# Shaping a minibinder against archaeal elongation factor 1-beta

Target, from archaeal elongation factor 1-beta: MAEVIITFKVMPDSPETDMEELEKTVKEKISKFAGKAEFKSNLEEIAFGLKAFNITFVMDENKGSTDSLESDITNLENVNSVEVTDIRRALG

Starting minibinder, 89 residues: SEARRRELIDRIIQATALYPSMFAHQVRKRYRRLKAERRRARGLPPEGDEEDPEAFRRAYEEWVGSDALRRFLASFLDYVGELIRRLLQ

The predicted pose of the binder on its target:
């Protein structure tokens, strides 16, 4: 049984976006999709007060593509874009 | 230094590329809301494939006239302006 470790970079639509609330909403969507509630995240300074957050989560490889999850997050009112910045297997 | 000069240029390019994307997103966000409201007033589901030029016009006018755009533009110009000033020293 293989797991994959995925990192999303989530860009808000404004420097004024409440990043704490956005992160909470994104975590809820990821948990529902992946069936797990373990995350590692950090805020990243981008430009002109704009911040993004990077969030790393684990999912079962059998869940397939994250395309629907990416769409769900991108469709949030306060999200400008979602980018998958890293994918790796968790096998050791 | 050369590394510092390159870093400043890269940050200017990044910021300049972000501005049109964020502008378009803000208009699109308002468009979706206004179109959904107009569909609801007609007894339709909020989602639909048709174009709504009136919703688009109102969305654009709403964004362009907003305090949010003024603040966003001020922050953008301050950031890019400072980077350019440093680059020209």
């Amino acid at each position: 049984m293989a797991e994959v470790i995925i990192t999303f970079k989530v860009m808000p639509d404004s420097p004024e976006t409440d990043m704490e609330e956005l992160e909470k909403t994104v975590k809820e969507k990821i948990s529902k999709f992946a069936g797990k509630a373990e995350f590692k995240s950090n805020l990243e300074e981008i430009a002109f007060g704009l911040k993004a957050f990077n969030i790393t989560f684990v999912m079962d490889e059998n869940k397939g593509s994250t395309d629907s999850l990416e769409s769900d997050i991108t469709n949030l009112e306060n999200v400008n874009s979602v980018e998958v910045t890293d994918i790796r297997r968790a096998l050791g | 230094s050369e590394a510092r000069r390159r870093e400043l240029i890269d940050r200017i390019i990044q910021a300049t590329a972000l501005y049109p994307s964020m502008f378009a997103h803000q208009v699109r966000k308002r468009y979706r809301r206004l179109k959904a409201e107009r569909r609801r007033a007609r007894g339709l589901p909020p989602e639909g494939d048709e174009e709504d030029p009136e919703a688009f016009r109102r969305a654009y006018e709403e964004w362009v006239g907003s305090d949010a755009l003024r603040r966003f533009l001020a922050s953008f110009l301050d950031y890019v302006g400072e980077l350019i000033r440093r680059l020209l020293q």

The site on the target has a nonpolar part, formed by the loop residue Phe48 and nearby Ala47 and Leu50, and a polar part that includes Asp13, Glu16, Glu77 and Asn80. The binder covers it with helices 1 and 3, which both meet Phe48. Helix 1 also reaches the target's Asp13 and Asn80, while helix 3 lies against the target's Pro15 and Glu16.

All structures and effects on binding here are a prediction model's estimates, presumably reasonable but not measured. Each candidate is made from, and compared with, the best design so far, called the template. Mutations always refer to the binder.

## Helix 1 and its neighbors at the site

What happens when Ala15Val and His25Glu are made together? The binder's Ala15 rests against target Phe48, while its His25 touches target Asn80 and hydrogen-bonds to the backbone of target Val79. The pair is predicted to be damaging, and no reliable binding mode emerges. Valine may crowd the ring, or glutamate may be repelled by the target's acidic residues, but the two effects cannot be separated.

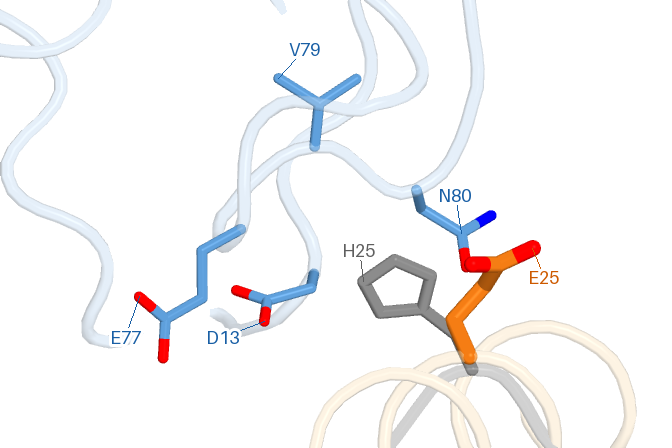
His25Glu, laid onto the template's pose, with the old side chain in gray, the new one in orange and target Asp13, Glu77, Val79 and Asn80 in blue. Each close-up shows one of several predicted models, with close polar atoms joined by dashes; the description keeps to bonds found in a majority of the models.

How does Leu18Ala fare, shortening a side chain that contacts target Phe48? Predicted affinity is lower, and the binder's placement becomes uncertain. Alanine probably cannot reach far enough to cover the nonpolar surface that leucine shields from water.

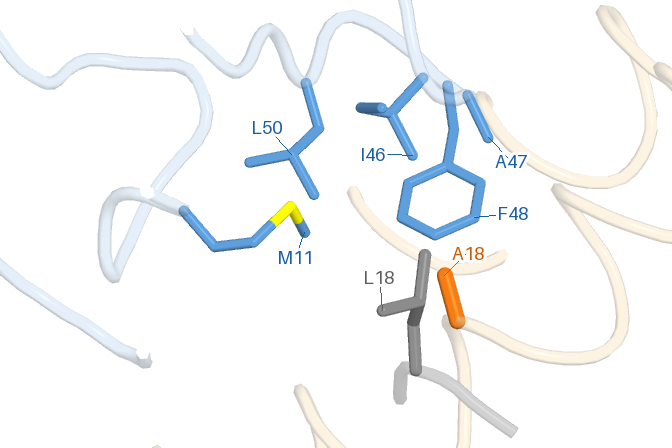
Leu18Ala beside target Met11, Ile46, Phe48 and Leu50.

What does Gln26Glu do, where the glutamine hydrogen-bonds to both the side chain and the backbone of target Asp13? It is disfavored by the calculation, which gives no dependable complex. Glutamate has nearly the same shape, but it lacks the amide's hydrogen-bond donor and brings a negative charge to an aspartate, a likely source of repulsion.

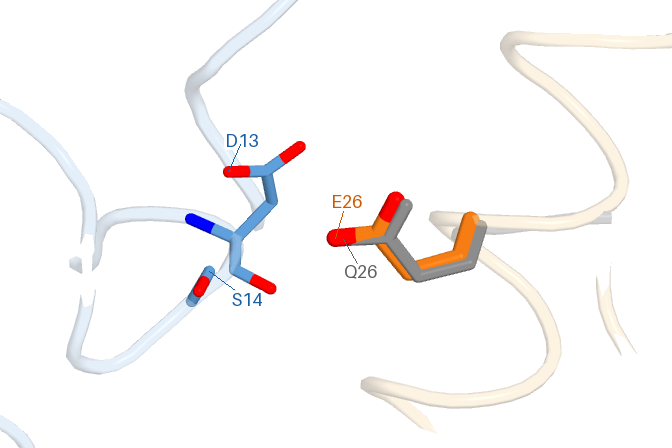
Gln26Glu, laid onto the template's pose, near target Asp13 and Ser14.

What follows from pairing Ala15Ser with Tyr79Trp? Both original residues touch target Phe48, and the tyrosine, on helix 3, also meets target Ala47. The combination is predicted to be damaging, with a pose too uncertain to read. A hydroxyl in a nonpolar contact or a bulkier ring could each be responsible.

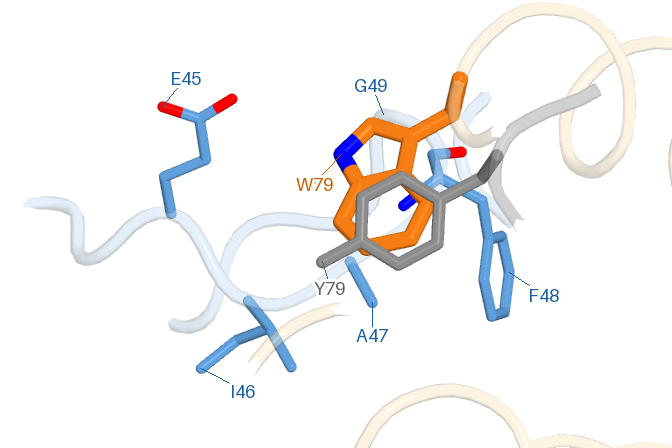
Tyr79Trp alongside the target stretch from Glu45 to Gly49.

How does the design respond to Gln14Met, at a position that only grazes target Ile46? The mutation is predicted to be tolerated, with no clear change, and is not kept. Methionine does settle against Ile46, but this contact may be too peripheral to add much.

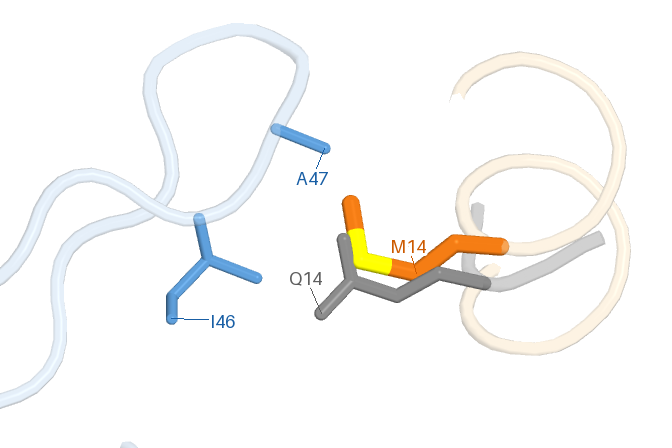
Gln14Met next to target Ile46 and Ala47.

What about Gln26Asn, which shortens the side chain that hydrogen-bonds to target Asp13? Predicted affinity is lower, so the starting design remains the template. No trustworthy pose is available, but asparagine offers the same amide one carbon closer to the helix, which suggests that reach matters as well as chemistry.

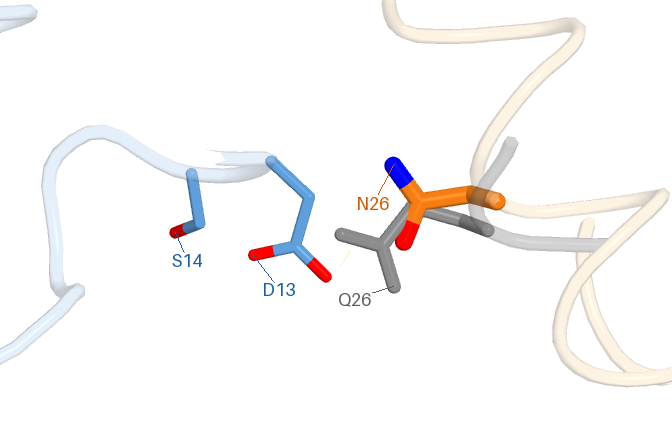
Gln26Asn with target Asp13 and Ser14.

What is the effect of Met22Leu, where methionine lies among target Asp13, Ser14, Phe48 and Leu50? It is predicted to be strongly advantageous, and this candidate becomes the template. Leucine keeps the contacts with Asp13, Phe48 and Leu50, and exchanges Ser14 for target Asn80. Nearby, the binder's Leu18 now reaches target Met11 and Leu50, and its His25 gains a hydrogen bond to Asp13. The shorter, branched side chain seems to let helix 1 seat more closely, so the benefit spreads to its neighbors.

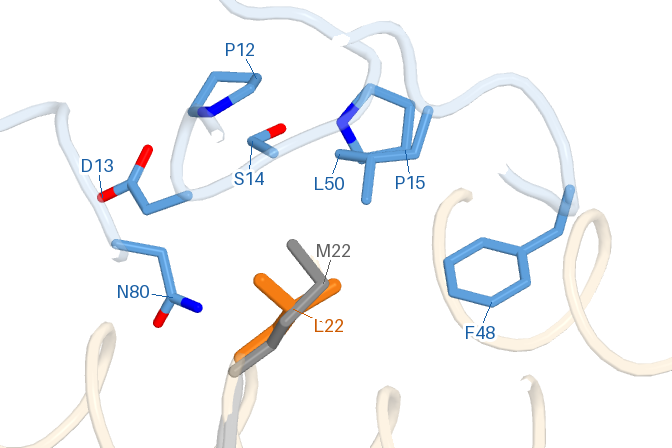
Met22Leu among target Asp13, Ser14, Phe48, Leu50 and Asn80.

## Between the target's Phe48 and Glu16

How do Ala15Ser and Ala68Thr perform on this template? The first alanine contacts target Phe48, and the second, on helix 3, just brushes target Glu16. Predicted affinity is much lower, and the complex is poorly defined. Serine at position 15 has now appeared in two disfavored pairs, which casts suspicion on it without isolating its effect.

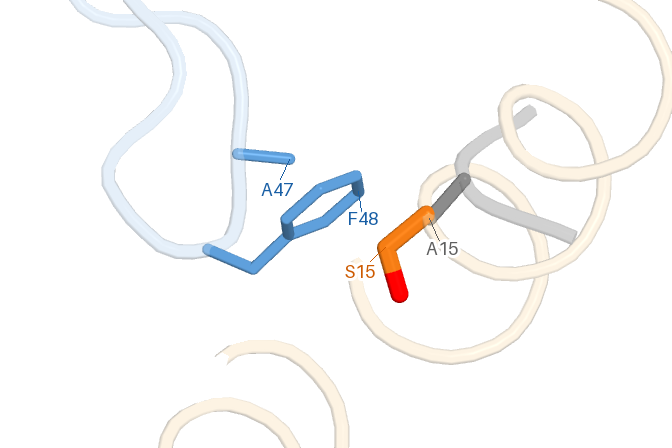
Ala15Ser facing target Ala47 and Phe48.

What happens with Leu22Tyr, replacing the leucine that touches target Asp13, Phe48, Leu50 and Asn80? It is strongly disfavored by the calculation, which cannot place the binder with confidence. A space that suits leucine better than methionine plausibly has no room for a rigid aromatic ring.

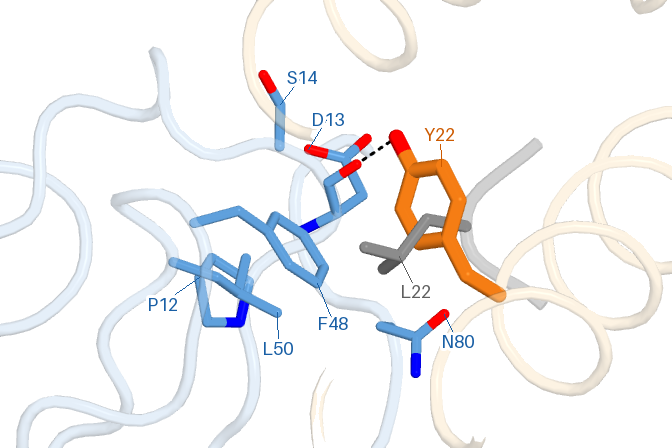
Leu22Tyr surrounded by target Asp13, Phe48, Leu50 and Asn80.

What comes of combining Ala15Ile and Arg71Asp? The alanine sits against target Phe48, and the arginine lies along target Glu16 and forms a salt bridge with it. The pair is predicted to be severely damaging and yields no credible pose. Aspartate would turn an attraction between charges into a repulsion, and isoleucine may be too bulky beside the ring. Either could account for the loss.

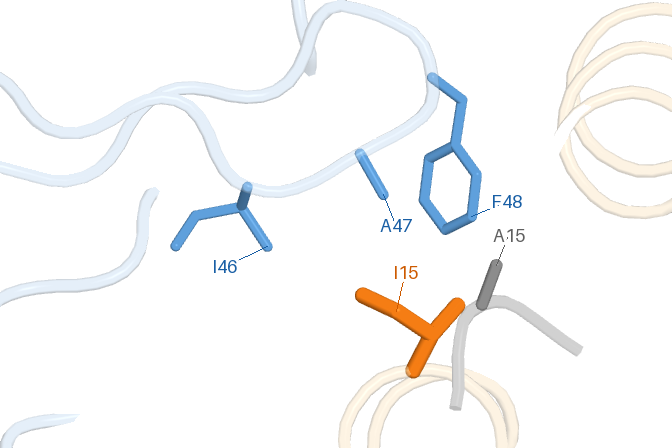
Ala15Ile near target Ile46, Ala47 and Phe48.

How does Leu18Arg with Phe72Asn turn out? The leucine contacts target Met11, Phe48 and Leu50, and the phenylalanine contacts target Pro15 and Phe48. Predicted affinity is far lower, and new contacts cannot be assigned. Both mutations put polar groups against nonpolar surface, where they would probably shed water without finding new partners.

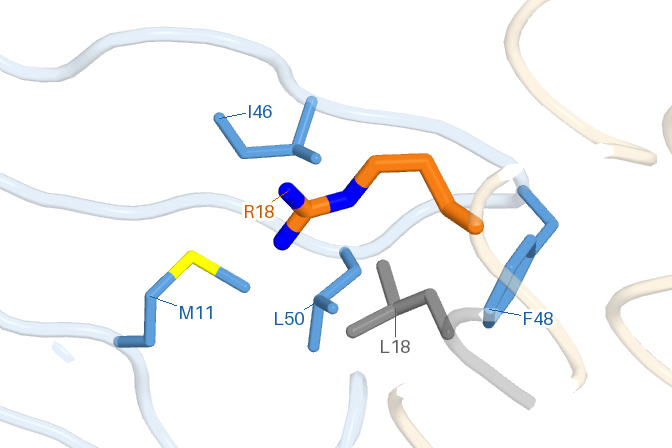
Leu18Arg with target Met11, Ile46, Phe48 and Leu50.

## Helix 3 and the target loop from Asp13 to Glu16

What do Phe72Tyr and Phe76Met do together? Both phenylalanines lean on target Phe48, and the one at 72 also meets target Pro15. The candidate is strongly disfavored by the calculation, with no settled binding mode. The added hydroxyl may be hard to bury, or position 76 may need its ring. Even changes that look conservative can carry a large predicted cost.

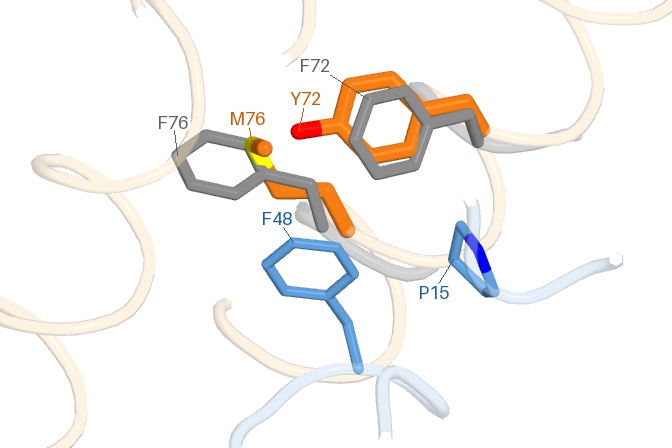
Phe72Tyr and Phe76Met beside target Pro15 and Phe48.

How does Ser75Arg fare, at a helix 3 position that touches target Phe48? It is predicted to be advantageous and joins Met22Leu in the template. The arginine lies against target Pro15 instead. No salt bridge appears for it, so the gain may come from its long carbon chain covering the proline, perhaps helped by a general attraction to this acidic site.

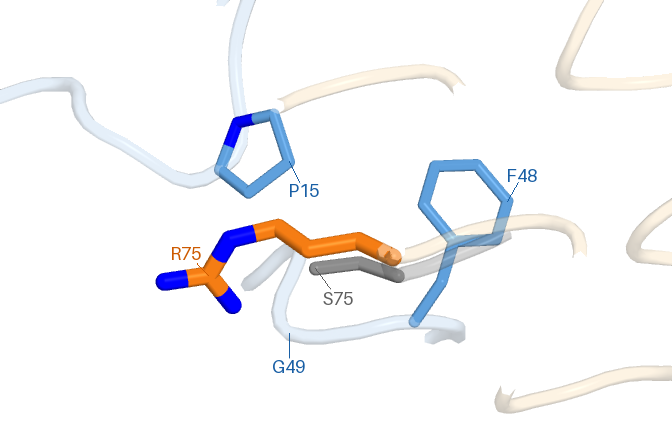
Ser75Arg with target Pro15, Phe48 and Gly49.

What results from Gln26Tyr, which puts a ring in place of the amide that hydrogen-bonds to target Asp13? Predicted affinity is much lower, and the binder has no well-defined position. Tyrosine is probably too large and rigid to engage the aspartate's side chain and backbone as glutamine does.

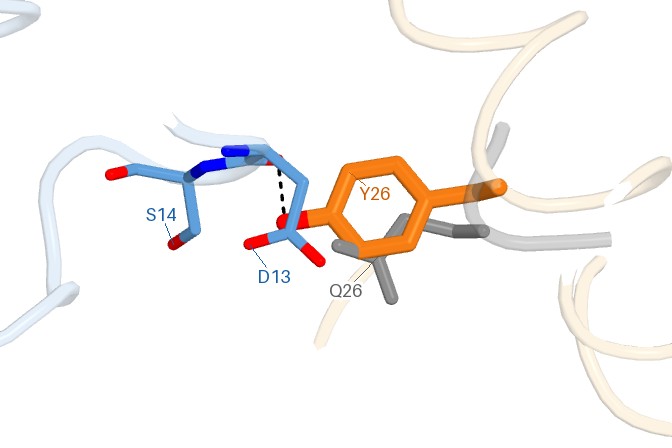
Gln26Tyr next to target Asp13 and Ser14.

What happens when Tyr19Phe accompanies Phe72Met? The tyrosine, on helix 1, makes only glancing contact with target Phe48, while the phenylalanine touches target Pro15 and Phe48. The pair is favored by the calculation, and both mutations enter the template. The binder's Phe19 now rests against Phe48, and its Met72 contacts only Pro15. The two may divide the surface more comfortably, with flexible methionine leaving room for the ring from helix 1, though neither can be credited alone.

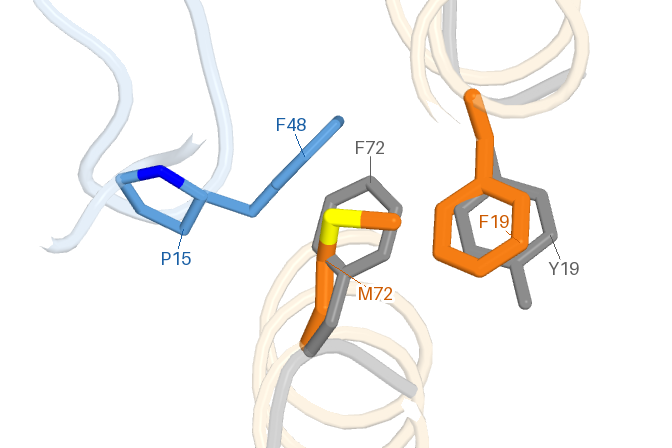
Tyr19Phe and Phe72Met around target Pro15 and Phe48.

## The polar patch, the nonpolar patch and their surroundings

How do His25Lys and Gln26Arg behave at the acidic patch? Both original residues hydrogen-bond to target Asp13, and the histidine also bonds to the backbone of target Val79 and touches target Asn80. The pair is predicted to be damaging. The binder's Arg26 forms a salt bridge with Asp13, its Lys25 stays on Asn80 and bonds to the backbone of target Thr74, and its Lys29 gains a bond to the backbone of target Glu77. These new contacts apparently do not repay the lost hydrogen bonds to Asp13 and Val79, even though the charges are complementary.

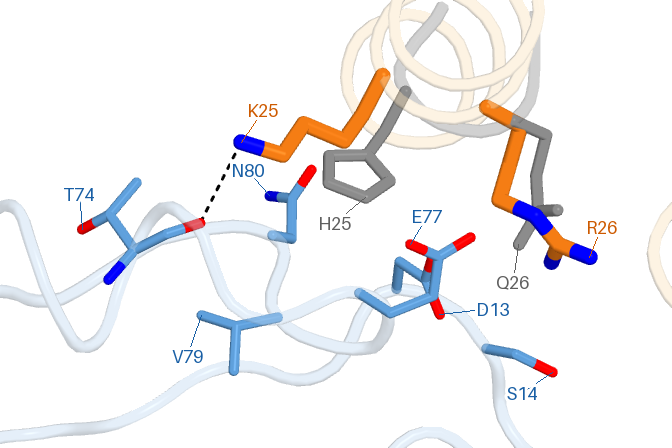
His25Lys and Gln26Arg with target Asp13, Thr74, Glu77, Val79 and Asn80.

What does Phe76Arg do, where the binder's ring meets target Phe48? It is strongly disfavored by the calculation, and no reliable complex is found. The likely cause is the loss of aromatic packing, together with the cost of placing a charge against a nonpolar side chain.

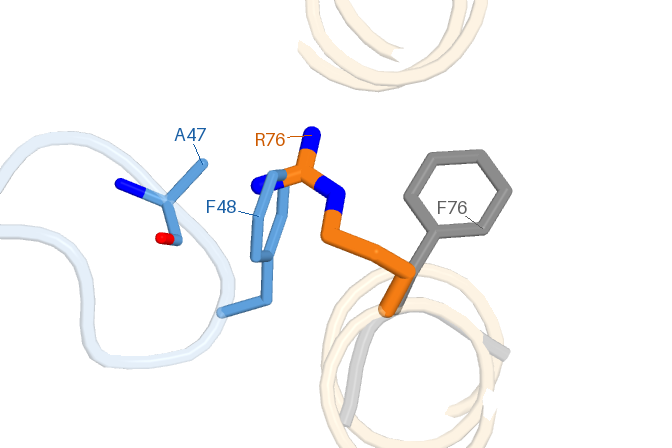
Phe76Arg, laid onto the template's pose, near target Ala47 and Phe48.

What is the effect of Pro46Glu, in a binder loop that has no consistent contact with the target? It is predicted to be tolerated, with affinity about unchanged, and the template stays as it is. Glutamate finds no lasting partner either, presumably because the loop lies away from the site.

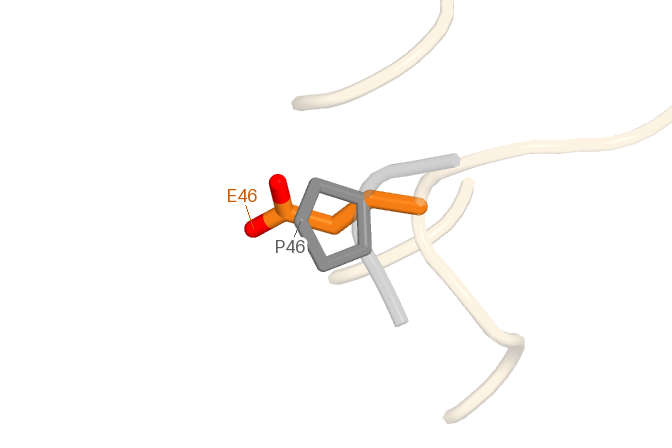
Pro46Glu, with no target residue close enough to be drawn.

## The whole interface

The best design overall carries Tyr19Phe, Met22Leu, Phe72Met and Ser75Arg. Its predicted affinity is far higher than that of the start, and its interface is modelled with confidence.

Final sequence: SEARRRELIDRIIQATALFPSLFAHQVRKRYRRLKAERRRARGLPPEGDEEDPEAFRRAYEEWVGSDALRRMLARFLDYVGELIRRLLQ

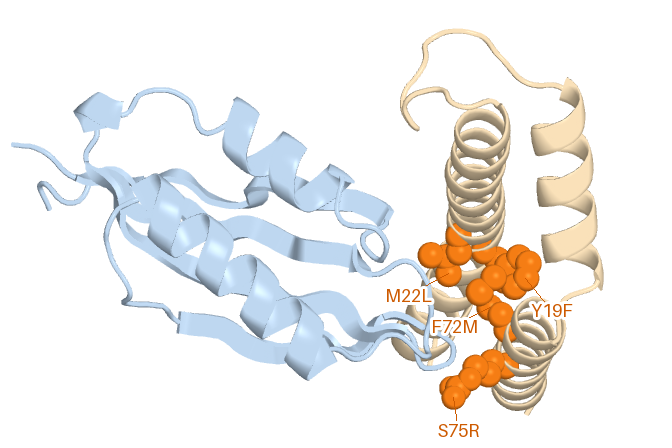
The final complex, with the target in pale blue, the binder in pale orange and the side chains that differ from the start as orange spheres.

The predictions favor a binder that encloses target Phe48 in nonpolar side chains: Ala15, Leu18, Phe19 and Leu22 from helix 1, and Phe76 and Tyr79 from helix 3. The clearest preference is for leucine at 22, over both methionine and tyrosine. Single mutations also support leucine over alanine at 18 and phenylalanine over arginine at 76. Alanine is the prudent choice at 15 and tyrosine at 79, although their replacements appear only in pairs.

At the polar patch, the predictions favor well-placed hydrogen bonds. Glutamine at binder position 26 suits target Asp13 better than an acid, a shorter amide or a ring. In the final model the binder's His25 links Asp13 to the backbone of target Val79, and its Ser21 bonds to target Asn80. Its Lys29 and Arg71 form salt bridges with target Asp13 and Glu16, respectively. Over target Pro15, the calculation prefers arginine to serine at 75, and favors methionine at 72 when paired with phenylalanine at 19.

The predictions argue against charged or strongly polar groups in the packing around target Phe48, acids facing the target's acids, and aromatic bulk at binder positions 22 and 26. They also argue against trading the fitted hydrogen bonds of the binder's His25 and Gln26 for extra positive charge.